Editing a minibinder against a Staphylococcus aureus serine protease

The target is a serine protease from Staphylococcus aureus. Its binding site combines a pocket of loops and strands, which holds the binder's C-terminal tail, with a neighboring surface of aromatic and charged residues, which meets the binder's second and third helices. All structures and binding effects described here are computed, not measured.

Target sequence: MVAFAGGTGVVVGKNTIVTNKHIAKSDDIFKIRVSAHHSSKGKGGGNYDVKDIVEYPGKEDLAIVHVHETSTEGLNFNKNVSYAKFADGAKSKDRISVIGYPKGAQTKYKMFESTGTINHINGTFMEFDAYAQPGNSGSPVLNSKNELVGILYAGSGKDESEKNFGVYFTPKLKEFIQNNIEK

Starting binder, 69 residues: MTPIEKAEELYEEAKKNPDGREELQRYLDEVLLPAAKSTKDKEEKKRMIRALIIGYAALDSGMAEVYLH

Here is the predicted structure of the unmutated complex.
């Protein structure tokens, strides 16, 4: 898990983060904080410079962010993160969890988890019930095996919402992501 | 009228009248999405991306209110 100034991202491979297109194209994405949750000493897992951004060319709110491997503090990104595993798929009524950094600095980049259920999936659109707030954009939506189903991008409430919308990772979207993981 | 202003107009019409949803879908697909891909101004591109995502989410949710998180 990683925090941007205005959102959340999920690590999917070497130097490779998935988030929303609308988060990745914000001017606040120059550095990525790996949460202190990954450090036994309460220190963060490092601040990493963005190397490049690959927008998904379709309508979906999806982007790839590549980072430089060495943090400004001298840490190694790949030694301070875990890579998410992709789910094979999901369906209505599946239990899910959302993990991210709602309200960013206001919560001192504290990681929060909420749980809920998929309401329906249509193509790459996924509607689910789980508590979310601004800053949760880009958060992984995980199944009961902690496998990545998709990412959150929006909700039905301005300051908080219980009905939210995600990008569901179809085989086509997973292929795009896999093709953009650094080798 | 800018592409974003046109998208907002079509969005408001689609909220009032389901017959407008097809026109909104077409405009997002054929005009705004290509414009966002080709726009070089960072602030304009950011605004286009947000308008696109809101419009598509509204259509896919049956015109629910949409807030980007």

Each design edits the binder and is compared with the best design so far, initially the starting sequence.

Q: What do Ile53Val and Asp60Ser, both in helix 3, do?

A: They are predicted to weaken binding greatly. Ile53 originally rests against target Asp61 and Tyr153, while Asp60 forms a salt bridge with target Lys59 and touches Phe125. Both side chains shrink and a charge disappears, but no reliable pose emerges to show what matters.

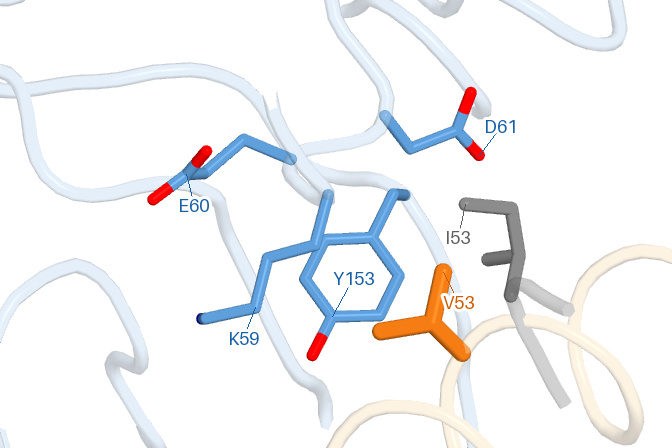
Ile53Val near target Asp61 and Tyr153, with the old side chain gray, the new orange and target residues blue. Throughout, dashed lines are the polar contacts of just the one model drawn; a bond that most other predictions lack is treated as absent in the text.

Q: How does Ile53Phe fare with Glu65Lys in the tail?

A: The design ranks far worse. The bulkier Phe53 loses target Tyr153 and lies against target Lys21, Lys59, Glu60 and Asp61, suggesting a poor fit. Binder position 65 only grazes the target, though its charge reversal may contribute.

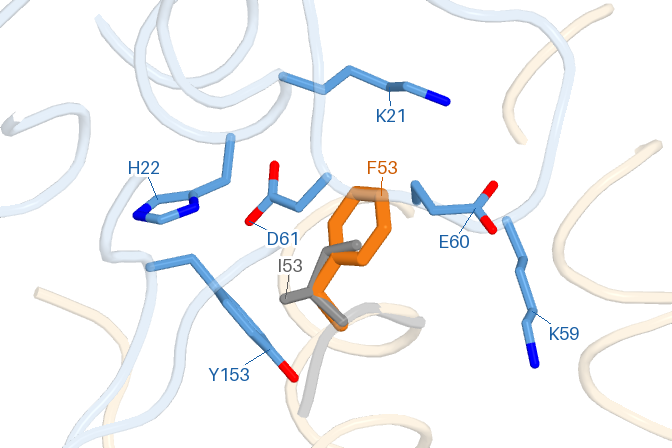
Ile53Phe among target Lys21, Lys59, Glu60, Asp61 and Tyr153.

Q: What about Lys37Val in helix 2 with Arg50Ser in helix 3?

A: Predicted affinity is much lower, and the binder cannot be placed with confidence. Lys37 only brushes target Pro57, and Arg50 target His22, so the contacts do not explain the loss.

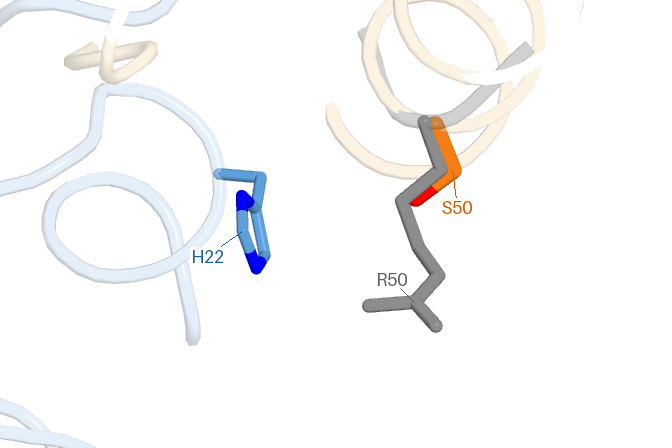
Arg50Ser near target His22, with the variant laid onto the earlier pose.

Q: What follows from Ile49Trp and Ile53Lys in helix 3?

A: The pair is computed to be very unfavorable. Ile49 originally nestles against target Lys21, His22 and Lys25. A large ring there, or a charge at binder position 53, may disrupt packing, but the new pose is too uncertain to tell.

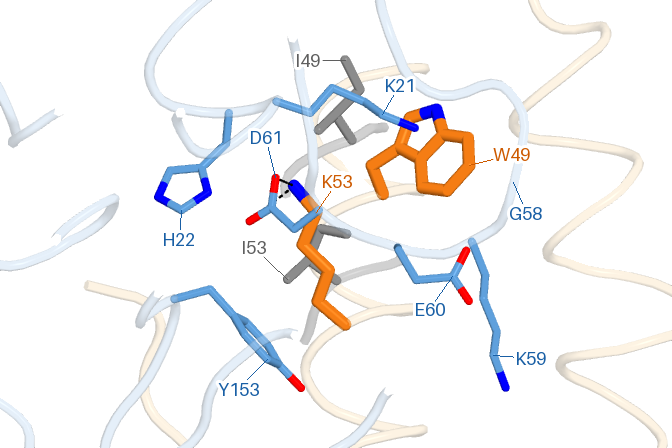
Ile49Trp and Ile53Lys near target Lys21, His22, Asp61 and Tyr153.

Q: How does the tail edit Leu68Gln perform?

A: It is predicted to weaken binding sharply. Both side chains touch target His22, but the binder's neighboring His69 loses its backbone hydrogen bond to target Gly135. Nonpolar leucine may seat the tail better.

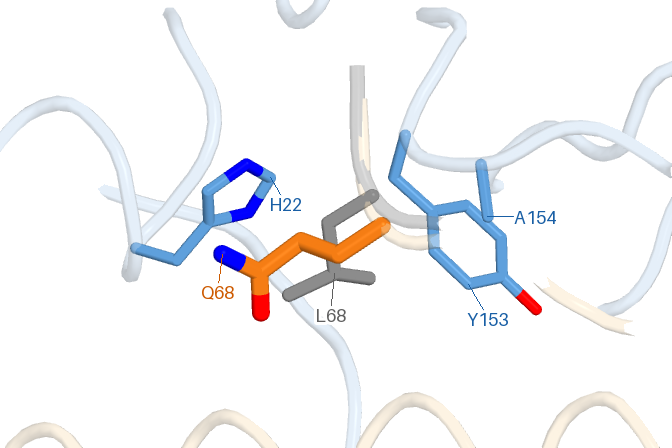
Leu68Gln beside target His22, Tyr153 and Ala154.

Q: What does His69Arg do at the tail's tip?

A: It is predicted to strengthen binding, and is carried forward. Like histidine, arginine makes backbone hydrogen bonds to target Gly135, Ser137 and Tyr153 and also bonds to Ser161. It trades a hydrogen bond to target Gly155 for ones to Gly157 and Asn164, and reaches Ala132 and Glu160. The longer side chain probably fills the pocket more fully.

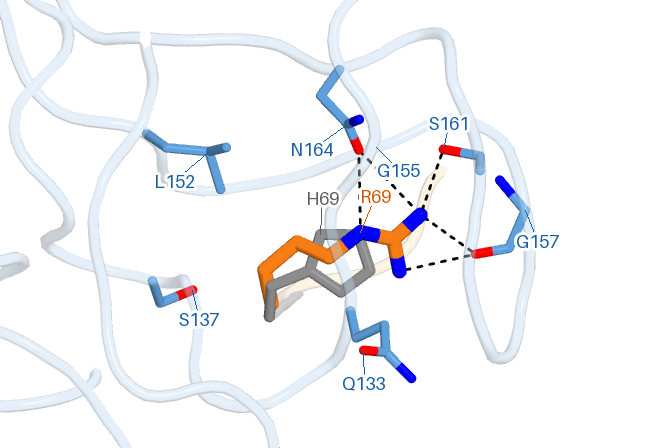
His69Arg among target Ser137, Gly155, Gly157, Ser161 and Asn164.

Q: How do Asp60Glu and Ser61Asn in helix 3 compare?

A: Predicted affinity is higher, and both join the best design so far. Binder position 60 exchanges its salt bridge with target Lys59 for a hydrogen bond to Asn122, still touching Phe125. Binder position 61 keeps target Phe165 but leaves Phe125. Glutamate's extra reach may help, although this design cannot separate the edits.

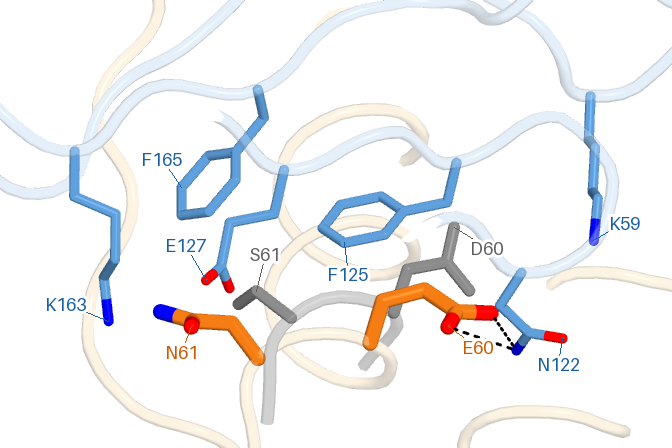
Asp60Glu and Ser61Asn near target Lys59, Asn122, Phe125 and Phe165.

Q: What happens with Glu60Val?

A: The design ranks far worse. Valine still touches target Phe125 but cannot hydrogen-bond to Asn122, which suggests that this position needs a polar or acidic tip as well as packing.

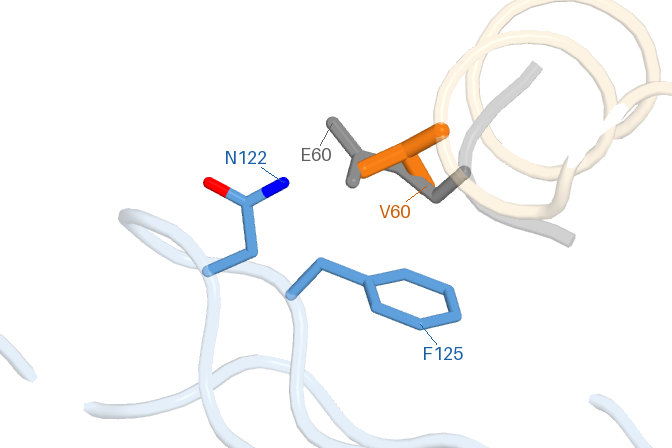
Glu60Val beside target Asn122 and Phe125.

Q: What is the effect of Ile53Thr?

A: Predicted affinity is about the same, so isoleucine stays. Threonine preserves the contacts with target Asp61 and Tyr153, perhaps because it also branches close to the backbone.

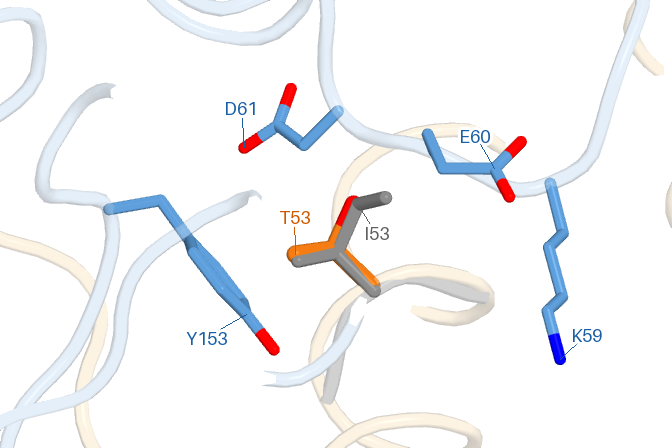
Ile53Thr beside target Asp61 and Tyr153.

Q: And Ile53Thr together with Glu65Asp?

A: The pair is computed to be roughly neutral and is not kept. Thr53 again meets target Asp61 and Tyr153, while either acid at binder position 65 merely skims target Gly155 and Ser156.

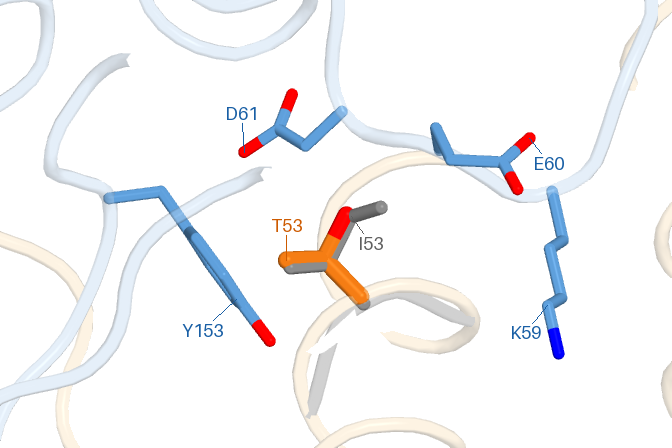
Ile53Thr with target Lys59, Glu60, Asp61 and Tyr153.

Q: What comes of Lys37Arg with the loop edit Asp41Asn?

A: The design ranks about level, and neither edit is adopted. Arg37 adds a hydrogen bond to the backbone of target Pro57, which lysine now touches, without evident benefit. Binder position 41 makes no lasting target contact in either form.

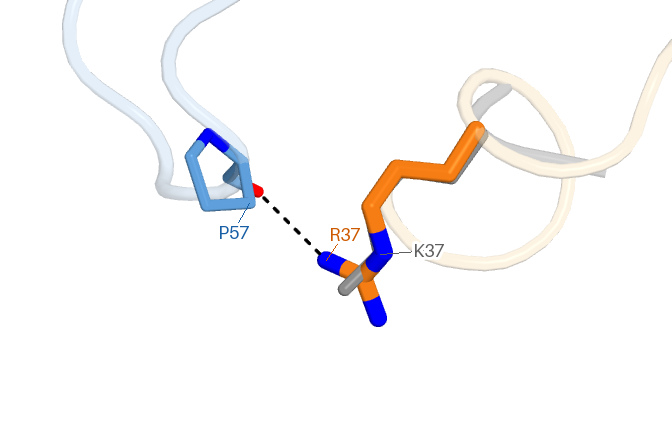
Lys37Arg beside target Pro57.

Q: How does Leu68Lys fare?

A: Predicted affinity is far lower. Leucine lies against target His22, whereas the lysine variant has no dependable pose. Together with the glutamine result, this points to a preference for a hydrophobic side chain.

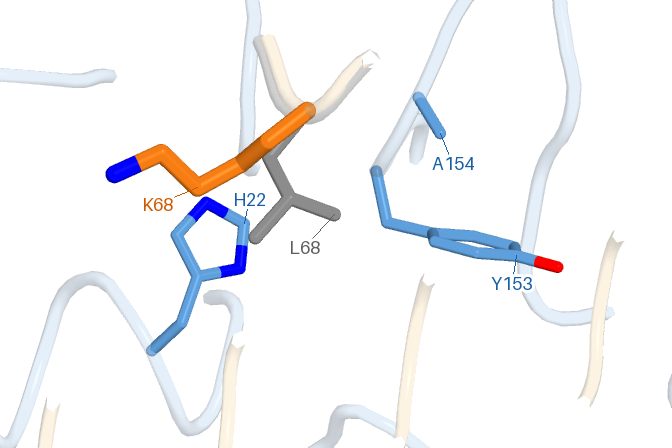
Leu68Lys near target His22, Tyr153 and Ala154.

Q: What do Tyr56Trp in helix 3 and Tyr67Gln in the tail do?

A: They are computed to be strongly unfavorable. Trp56 retains contact with target Lys59, and Gln67 keeps the backbone hydrogen bond to target Gly155 but loses Ser156. Binder Leu33 and Lys37 also lose their hold on the target's Pro57 to Lys59 loop. The larger ring may displace helix 2, or the tail may miss its tyrosine.

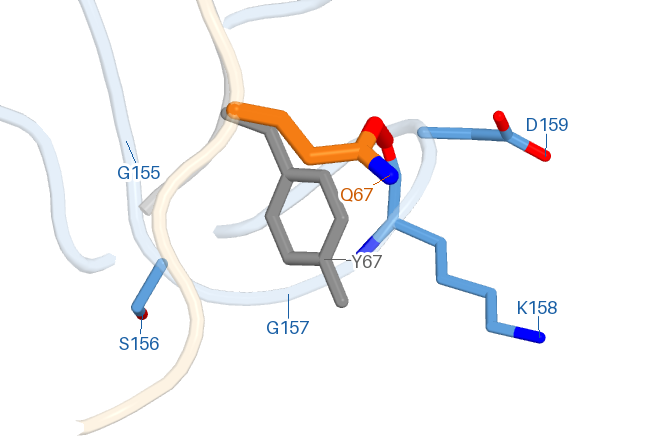
Tyr67Gln along target Gly155, Ser156, Gly157 and Lys158.

Q: What does Lys37Arg do alone?

A: Predicted binding is essentially unchanged, and lysine remains. The extra hydrogen bond to target Pro57 reappears, perhaps gaining little over a bond to water.

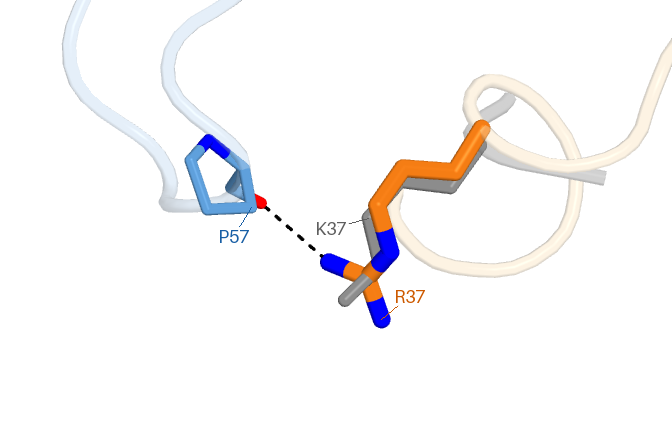
Lys37Arg next to target Pro57.

Q: What about Asp19Ala in helix 2 with Glu65Asp?

A: The design ranks about the same and is set aside. Binder position 19 has no steady target partner before or after, and position 65 still only brushes target Gly155 and Ser156.

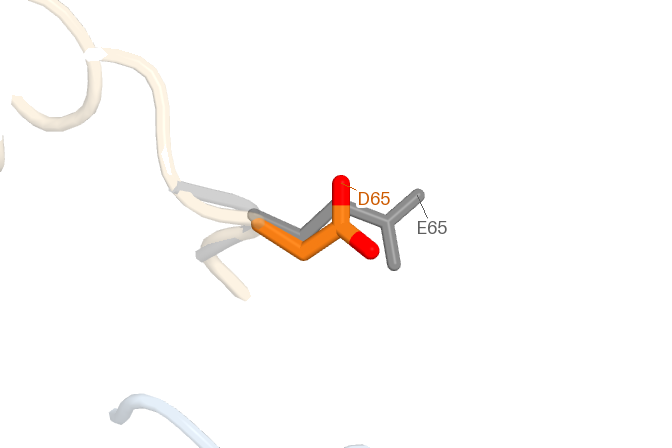
Glu65Asp, with no target residue close enough to draw.

Q: How do Glu65Asn and Arg69Tyr perform?

A: Together they are computed to be about neutral, and neither is kept. Tyr69 preserves the tail tip's backbone hydrogen bonds and bonds to the backbone of target Gly157, Glu160 and Ser161. The pocket apparently accepts a large, polar-tipped side chain without a positive charge. Binder Asn65 remains peripheral.

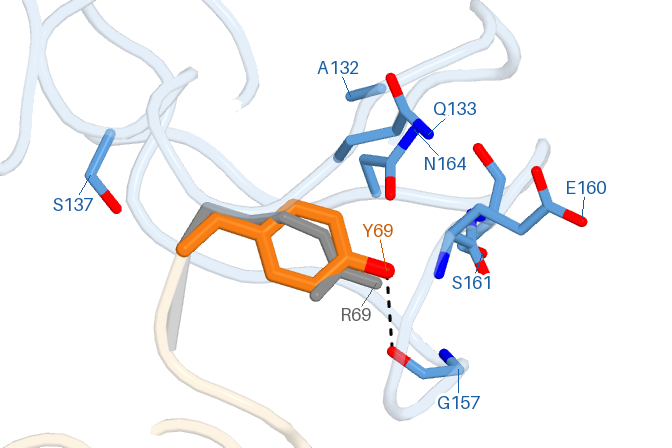
Arg69Tyr among target Ala132, Gly157, Glu160 and Ser161.

Q: What if Arg69Tyr comes with Lys45Arg in helix 3?

A: Predicted affinity is similar, so the best design so far stands. Arg45 retains lysine's salt bridge with target Glu55, although it and binder Ile49 lose contact with target Lys25. Tyr69 occupies the pocket as before.

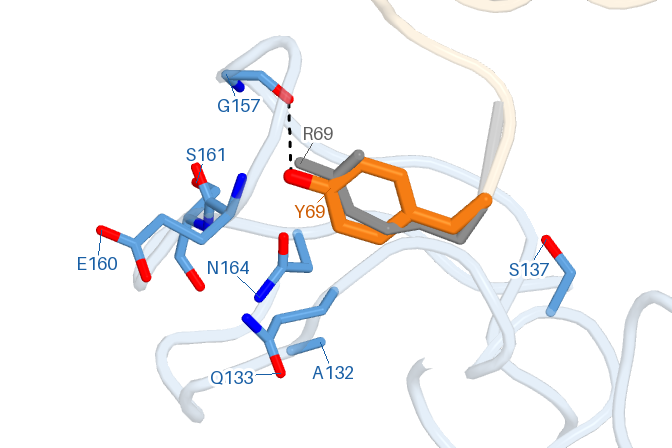
Arg69Tyr with target Gln133, Ser137, Ser161 and Asn164.

Q: What results from Leu33Phe in helix 2 with Ile53Gln?

A: The pair is predicted to weaken binding greatly. Phe33 touches target Gly58 and Lys59 as leucine does. Gln53 gains a hydrogen bond to the backbone of target Lys59 but loses Tyr153, and binder Lys37 leaves target Pro57. Lost packing may outweigh the new bond, with either edit responsible.

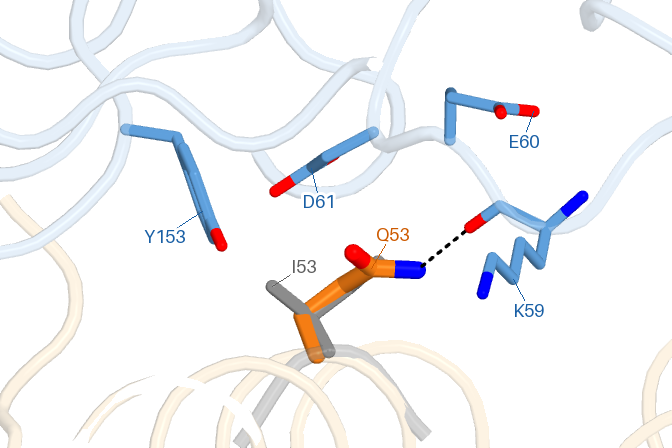
Ile53Gln near target Lys59, Asp61 and Tyr153.

The best design overall carries Asp60Glu, Ser61Asn and His69Arg. It ranks far better than the start, and its interface is predicted with confidence.

Final binder: MTPIEKAEELYEEAKKNPDGREELQRYLDEVLLPAAKSTKDKEEKKRMIRALIIGYAALENGMAEVYLR

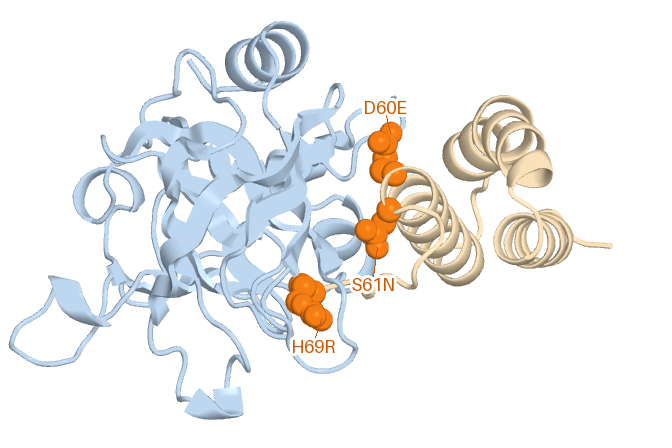
The final complex, with the target pale blue, the binder pale orange and the side chains of Asp60Glu, Ser61Asn and His69Arg as orange spheres.

The predictions favor a tail anchored by backbone hydrogen bonds from binder positions 67 and 69, ending in a large, polar-tipped side chain, arginine or about equally tyrosine. They favor leucine at binder position 68 against target His22, and disfavor glutamine or lysine there.

In helix 3, they favor binder Glu60 reaching target Asn122, paired with Asn61 against target Phe165, and disfavor valine at 60. Isoleucine or threonine suits binder position 53 against target Tyr153, and lysine or arginine at 45 pairs with target Glu55. Valine, phenylalanine, lysine and glutamine at 53 appear only in poorly ranked pairs of edits, as do replacements of binder Leu33, Ile49, Arg50, Tyr56 and Tyr67, so these changes call for caution although their separate effects are unknown. The edits tried at peripheral binder positions 19, 41 and 65 offer no predicted gain.